The target is a bacterial Ig-like domain-containing protein from Enterococcus.

Target sequence: TYTNGTAKSVATITVVSDQATVVAKDSTLYVGDSWQAEDNFVSATDKQGNNVTFSEVTVSGDVDTSKAGSYQVTYKNGNAESVATITVVSDQATVVAKDSTLYVG

Starting nanobody, numbered sequentially along its chain: EVQLVESGGGLVQAGGSLRLSCAASGFTISDYTMGWYRQAPGKQRVVVASIYRLGRTDYANSVKGRFTISRDNAKNTVYLQMNSLKPEDTAVYYCARYEQSPGYYYSSWGQGTQVTVSS

Co-folded model of the target and the binder:
């Protein structure tokens, strides 16, 4: 901002980001859970720092929630990108306690 | 099958309010990200508000604090409450559903409702 002593004019200098942003997060699901790409989206901004909503973000990759595994989904906003890792785990069957202990004295 | 029907547009003076409605059929609105877009004459269609599956809302800077997106899951209807309207808000407003299929991510639209804000 520049101000001289007799003028009330203020030059507003808007500092713009030199790049857009996009932030995604990782998550863990069980086989059979529902999933949609917004679930791992956190936030995005344009080069001026204005909010960018999920519907404006380009998404690539997919998650097969019927199969255990690790999946990567990429979120892009302009030149910015963020990759979410979604881990799908099988049912963790509880092993029924049994006499697998070696000898009880 | 999937249909989005917008209503509630009209002519209003600057500073006034309107409430837009989007009646959805063929799907449950709470299972999707829903939103409102607008297109002014000669401009690109841009998002103004979104409501995410779990209820989080998000807004374009130009409408934040003046517009409120909401939904009524029992009526399967999405709303846009527009307050403190400005002539710059004049546009056709579209209700949208974010679409997700393997390999495809896009928005589906309704037919739109005209909002005209006079000075």

Every structure and change in binding described here is a computational prediction, not a measurement.

## Arg53Asn + Pro102Leu

In the starting nanobody, our first reference, Arg53 of CDR2 forms a salt bridge with target Asp39 and lies against target Gln36 and Glu38, while Pro102 of CDR3 just grazes target Asp62. What does Arg53Asn + Pro102Leu do?

Predicted affinity falls sharply, and the variant cannot be placed reliably on the target. Losing a positive charge beside two acidic residues is a plausible cause, though the proline mutation may contribute.

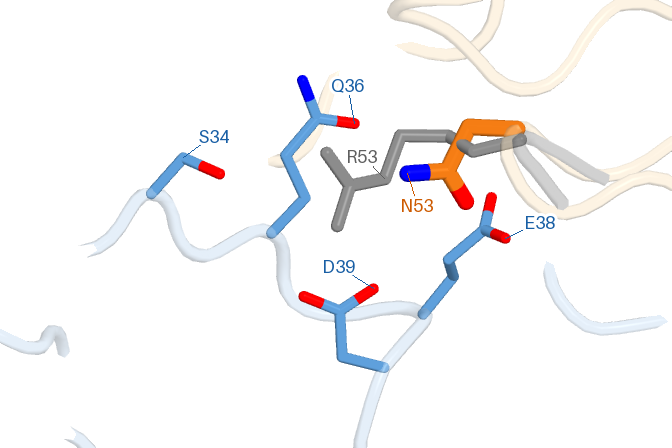
Arg53Asn overlaid on the reference pose, with the old side chain gray, the new one orange, and target Gln36, Glu38 and Asp39 blue. Throughout, dashed lines are the polar contacts of just the one model drawn; the text goes by what most predictions agree on, which may be fewer bonds.

## Asp58Arg + Tyr105Arg

Asp58 in CDR2 hydrogen-bonds to target Asn51 and rests on target Thr53. Tyr105 in CDR3 leans on target Val59 and bonds to the backbone of target Gly61. How does Asp58Arg + Tyr105Arg fare?

The pair is predicted to be very harmful, leaving no trustworthy binding arrangement. One mutation reverses a charge and the other removes an aromatic ring, so either could be responsible.

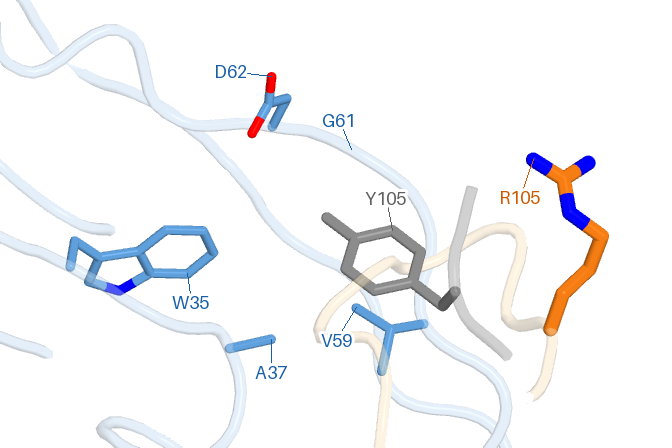
Tyr105Arg superimposed on the reference pose, near target Val59, Gly61 and Asp62.

## Thr33Tyr + Arg53Asn

The small Thr33 of CDR1 hydrogen-bonds to target Glu38, which binder Arg53 also touches. What follows from Thr33Tyr + Arg53Asn?

Predicted affinity decreases greatly, and no dependable complex emerges. Tyrosine may be too large to reproduce threonine's bond, but Arg53Asn is shared with the first variant and could explain both losses.

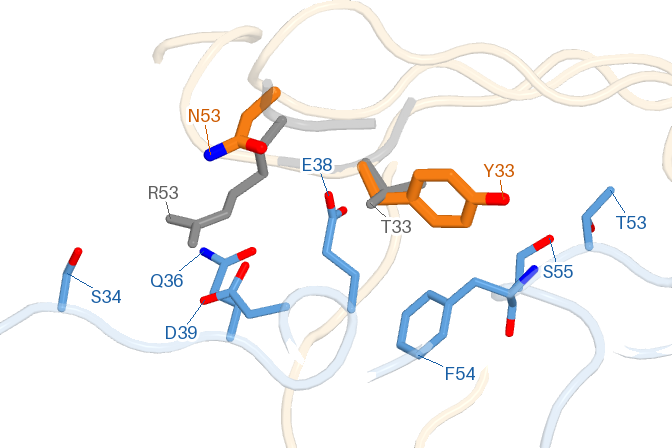
Thr33Tyr + Arg53Asn overlaid on the reference pose, with target Gln36, Glu38, Asp39 and Phe54.

## Arg56Gly

Arg56 in CDR2 makes a hydrogen bond to the backbone of target Val42. What happens when Arg56Gly removes the side chain?

Predicted affinity falls steeply, and the nanobody's position becomes uncertain. Glycine has no side chain to reach the target backbone, and its flexibility may also loosen CDR2.

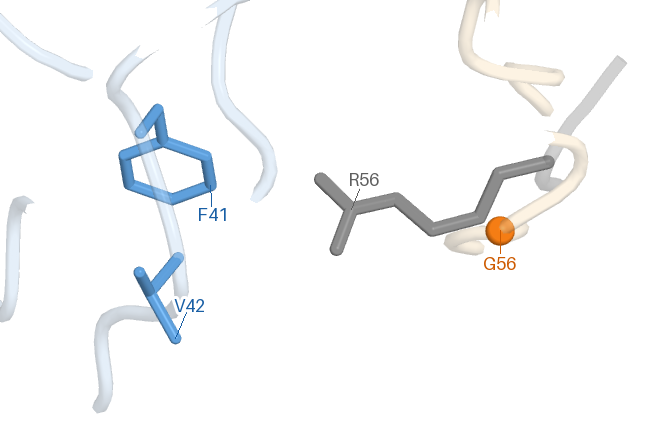
Arg56Gly beside target Phe41 and Val42.

## Tyr52Met + Tyr98Phe

Two binder tyrosines meet target Phe54: Tyr52 of CDR2 presses against it and bonds to its backbone, while Tyr98 of CDR3 touches both it and target Ser55. Where does Tyr52Met + Tyr98Phe take the design?

This variant is predicted to be strongly harmful, with no reliable geometry to inspect. Both hydroxyls disappear, but only that of Tyr52 had a bond to the target, making position 52 the likelier, unproven cause.

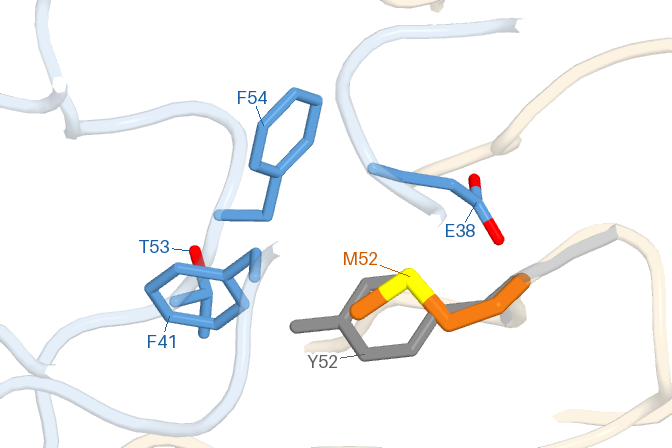
Tyr52Met set onto the reference pose, near target Phe41, Thr53 and Phe54.

## Tyr52Lys

Suppose only binder Tyr52 changes, with its ring against target Phe54 and its bond to that residue's backbone. What should we expect of Tyr52Lys?

There is a large decrease in predicted affinity, and the binding mode is unresolved. Lysine can donate a hydrogen bond, but a flexible, charged chain is probably a poor substitute for a flat ring beside phenylalanine.

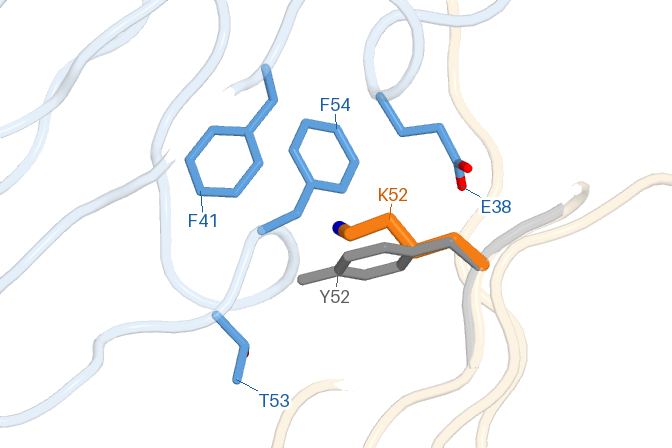
Tyr52Lys overlaid on the reference pose, with target Glu38, Phe41 and Phe54.

## Arg56Leu + Tyr105Lys

Binder Arg56 reaches the backbone of target Val42, and binder Tyr105 contacts target Val59 and Gly61. Which way does Arg56Leu + Tyr105Lys move the prediction?

Predicted affinity falls a long way, and the new contacts cannot be assigned. Leucine's side chain cannot hydrogen-bond, which fits the loss with Arg56Gly, but this pair cannot tell us what the lysine does.

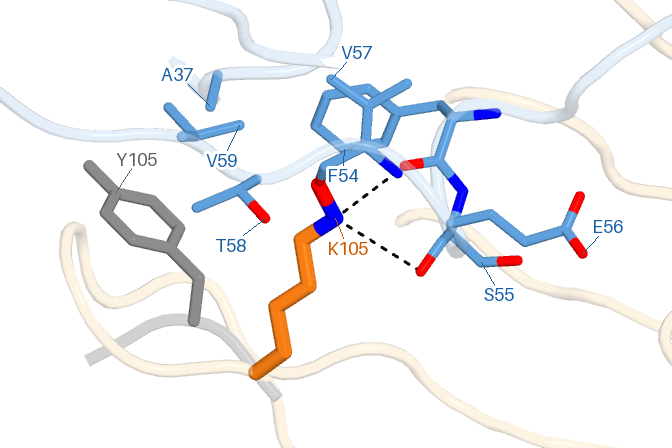
Tyr105Lys near target Ser55, Glu56, Val57 and Val59.

## Arg56Ile

Arg56Ile puts a branched hydrocarbon where the binder's arginine bonds to the backbone of target Val42. How does that compare with the reference?

It is predicted to be highly harmful and yields no convincing placement. Since isoleucine supplies bulk that glycine lacks, the position seems to need more than filled space, perhaps a hydrogen-bond donor or a charge.

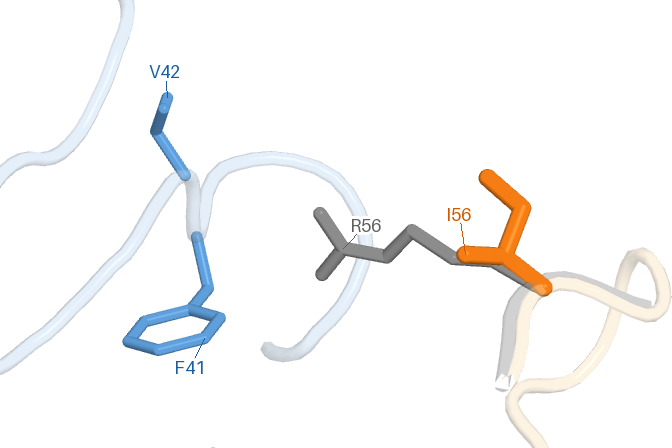
Arg56Ile superimposed on the reference pose, beside target Phe41 and Val42.

## Pro102Ala + Tyr105Lys

Within CDR3, Pro102 brushes target Asp62, while Tyr105 sits on target Val59 and bonds to the backbone of target Gly61. What comes of Pro102Ala + Tyr105Lys?

Predicted affinity rises, and this variant becomes the reference, carrying both mutations forward. Neither new residue keeps a steady contact with the target, so direct contacts do not explain the gain. Alanine might let the loop relax, or lysine might suit the acidic target, but neither can be credited alone. The result also points toward Arg56Leu as the problem in the earlier pair containing Tyr105Lys.

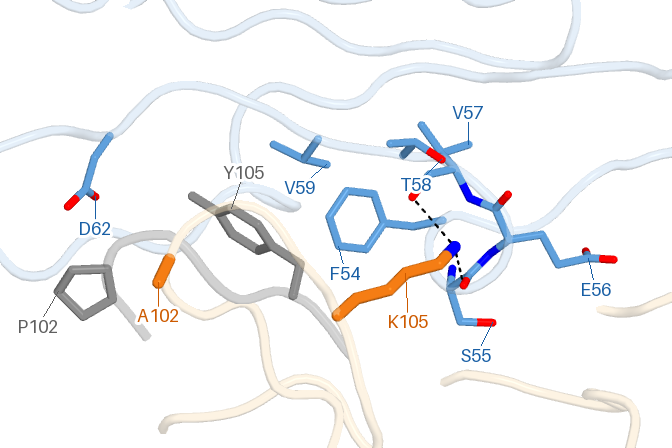
Pro102Ala + Tyr105Lys with target Glu56, Val57, Val59 and Asp62.

## Asp31His + Tyr52Gln

In the new reference, Asp31 of CDR1 bonds through its backbone to target Gln36. Binder Tyr52 nestles against target Phe41 and Phe54, retaining its bond to the latter's backbone. What is the effect of Asp31His + Tyr52Gln?

Predicted affinity decreases sharply, without a well-defined complex. A backbone bond could survive the change at position 31, so suspicion rests mainly on the lost ring at 52, although the two are not separated here.

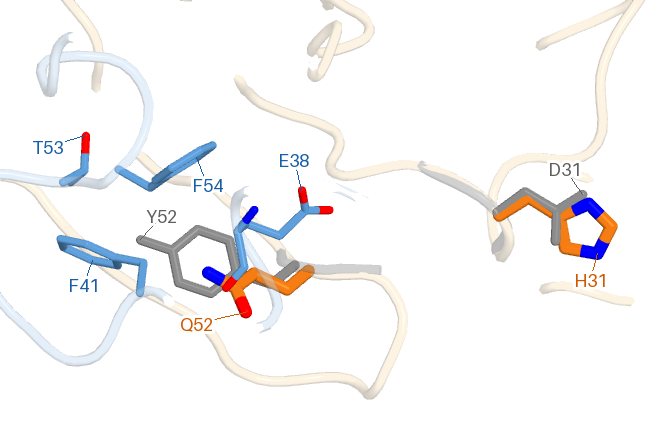
Asp31His + Tyr52Gln set onto the reference pose, with target Glu38, Phe41 and Phe54.

## Arg56Thr + Tyr59Ala

Binder Arg56 now bonds to the backbones of target Phe41 and Val42, and Tyr59, also in CDR2, uses its own backbone to bond to target Asn51. How does the design respond to Arg56Thr + Tyr59Ala?

Together they are predicted to be very harmful, and the nanobody's orientation is unclear. Threonine is probably too short to replace arginine. Alanine could keep the backbone bond, but its separate effect is unknown.

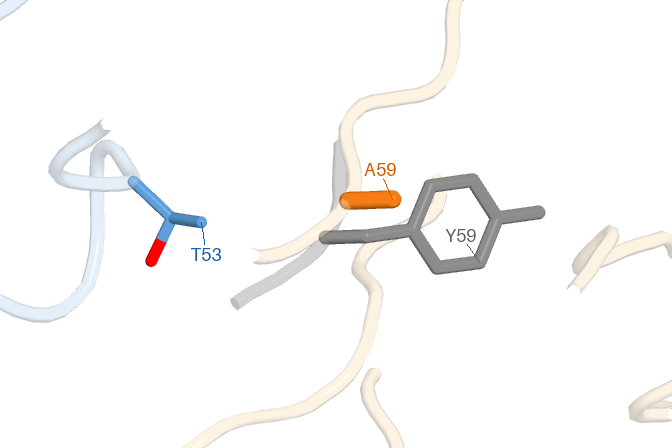
Tyr59Ala beside target Thr53.

## Arg56Asn

Arg56Asn offers an amide in place of the guanidinium group that bonds to target Phe41 and Val42. What would you predict?

Predicted affinity falls heavily, with no credible bound arrangement. Polarity alone appears insufficient. Arginine's combination of reach, charge and several donors is missing from every replacement tried here, which could explain all their losses.

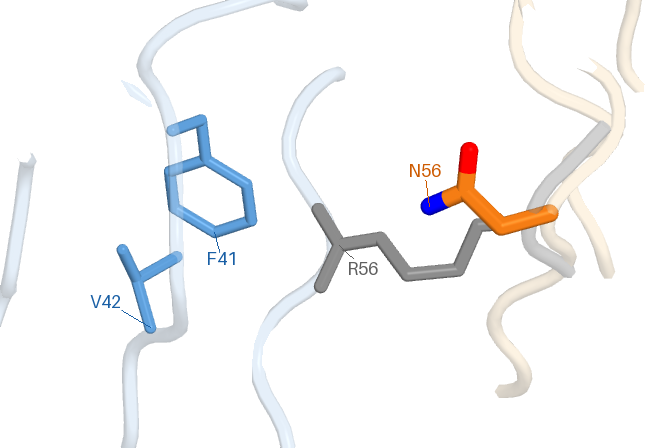
Arg56Asn next to target Phe41 and Val42.

## Arg53Met + Tyr59Lys

Binder Arg53 now hydrogen-bonds to target Ser34, besides touching target Gln36 and pairing with target Asp39. Binder Tyr59 keeps its backbone bond to target Asn51. What does Arg53Met + Tyr59Lys bring?

It brings a large decrease in predicted affinity and an interface too uncertain to read. Methionine retains much of arginine's length but cannot form a salt bridge, a likely cost to which Tyr59Lys may add.

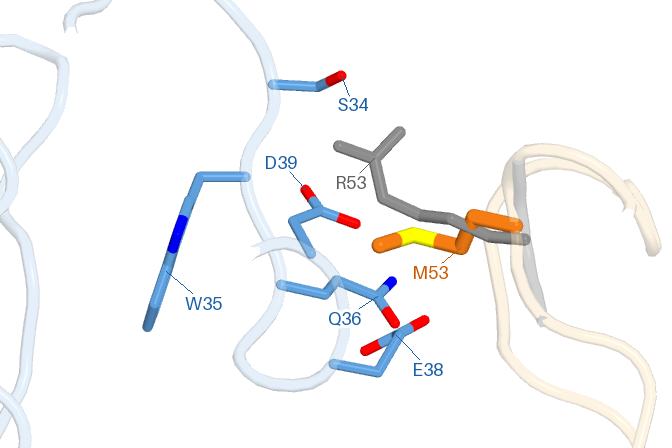
Arg53Met overlaid on the reference pose, near target Ser34, Gln36 and Asp39.

## Tyr98Met

Tyr98 in CDR3 lies against target Phe54 and Ser55. What happens when Tyr98Met exchanges its ring for a flexible, sulfur-containing chain?

Predicted affinity increases greatly, and Tyr98Met joins the reference. Met98 touches the same target residues, while binder Tyr104 gains packing against target Gln36 and Phe54 and a hydrogen bond to the backbone of target Ala37. In the nanobody framework, Tyr37 loses its bond to target Ser55, and Val47 loses contact with target Glu56.

The slimmer methionine probably lets CDR3 settle so that Tyr104 engages, outweighing those losses. A mutation's benefit can thus lie in what it allows another residue to do.

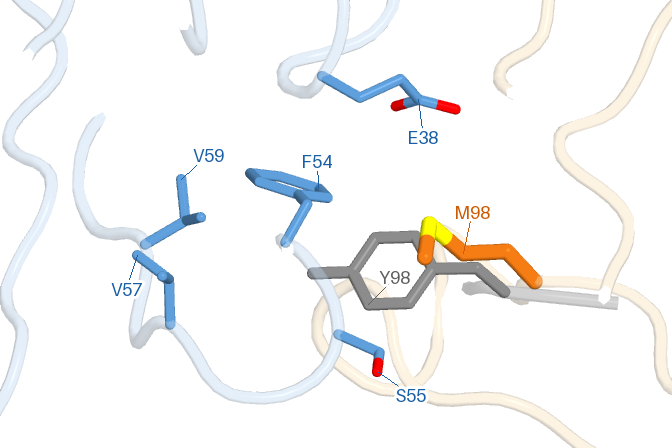
Tyr98Met with target Glu38, Phe54 and Ser55.

## Arg53Tyr

With Met98 in place, binder Arg53 still contacts target Ser34, Gln36 and Asp39. How does Arg53Tyr turn out?

The mutation is predicted to be severely harmful, and no reliable fit is found. Tyrosine can both pack and hydrogen-bond, but it is neutral and rigid, so it probably cannot replace the pairing with target Asp39.

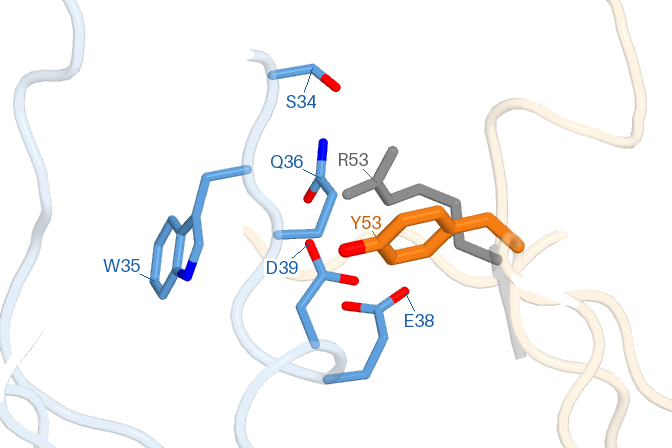
Arg53Tyr superimposed on the reference pose, with target Ser34, Gln36 and Asp39.

## Arg53Leu

Binder Arg53 combines packing along target Gln36 with polar bonds to target Ser34 and Asp39. What about a compact hydrophobic residue, as in Arg53Leu?

Predicted affinity falls far below the reference, leaving the contacts undetermined. Amide, sulfur-containing, aromatic and aliphatic replacements have all accompanied large losses here, and the missing positive charge is the simplest shared explanation.

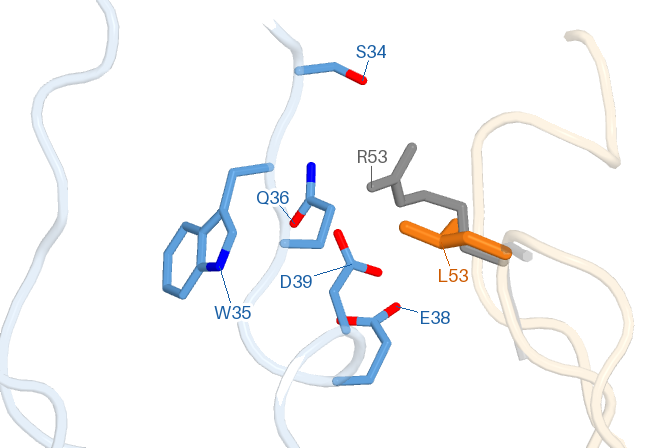
Arg53Leu set onto the reference pose, near target Gln36, Glu38 and Asp39.

## Ser50Arg + Tyr52Arg

In CDR2, Ser50 only skims target Thr53, whereas Tyr52 engages target Phe41 and Phe54. Where does Ser50Arg + Tyr52Arg leave us?

Predicted affinity decreases steeply, and the complex cannot be modelled with confidence. Arginine may crowd the space around position 50, but losing the tyrosine could suffice, since every variant lacking it fares similarly.

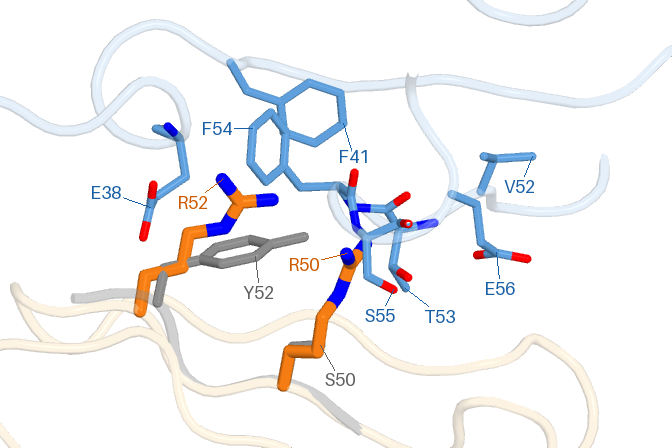
Ser50Arg + Tyr52Arg overlaid on the reference pose, with target Phe41, Thr53 and Phe54.

## Lys105Val

Although it had no steady partner when introduced, binder Lys105 hydrogen-bonds to the backbones of target Ser55 and Val57 in the current reference. What does Lys105Val do?

Predicted affinity falls sharply, so lysine stays. Val105 makes no lasting contact with the target, probably because its short, nonpolar side chain can neither reach the backbone carbonyls nor donate bonds to them.

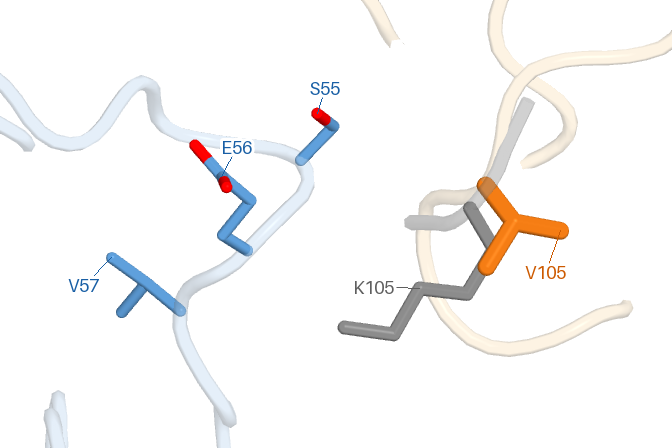
Lys105Val beside target Ser55, Glu56 and Val57.

## What the target asks of a binder

The best design carries Tyr98Met + Pro102Ala + Tyr105Lys. Its predicted affinity is far above that of the starting nanobody, and its interface is modelled with confidence.

Final sequence: EVQLVESGGGLVQAGGSLRLSCAASGFTISDYTMGWYRQAPGKQRVVVASIYRLGRTDYANSVKGRFTISRDNAKNTVYLQMNSLKPEDTAVYYCARMEQSAGYKYSSWGQGTQVTVSS

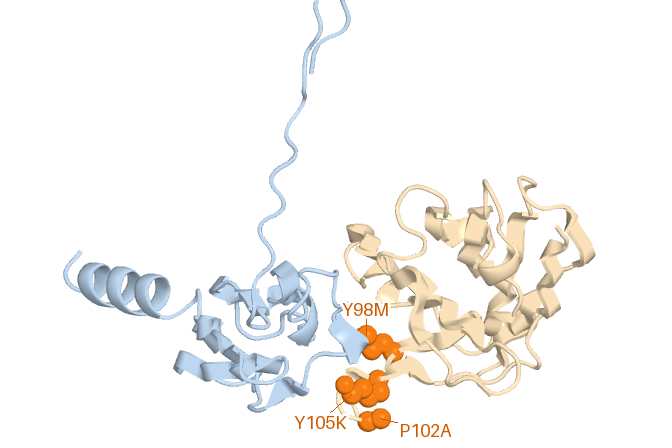
The final complex, with the target pale blue, the binder pale orange and the side chains changed from the start as orange spheres.

The predictions favor keeping three CDR2 side chains: a tyrosine at 52 to meet target Phe41 and Phe54, an arginine at 53 to pair with target Asp39, and an arginine at 56 to reach the backbones of target Phe41 and Val42. Single mutations support each choice. Binder Thr33, Asp58 and Tyr59 add hydrogen bonds to target Glu38 and Asn51, though they change only in pairs, leaving their individual importance uncertain.

In CDR3, the predictions favor flexible, nonpolar methionine at 98 against target Phe54 and Ser55, with the ring of binder Tyr104 packed nearby. They also favor a long donor, lysine, at 105 for the target backbone. Ala102 is retained, but its own contribution is unknown.

The changes to avoid, by these predictions, are removing the ring at binder position 52, neutralizing 53, and putting short or nonpolar side chains where 56 and 105 reach across to the target's backbone.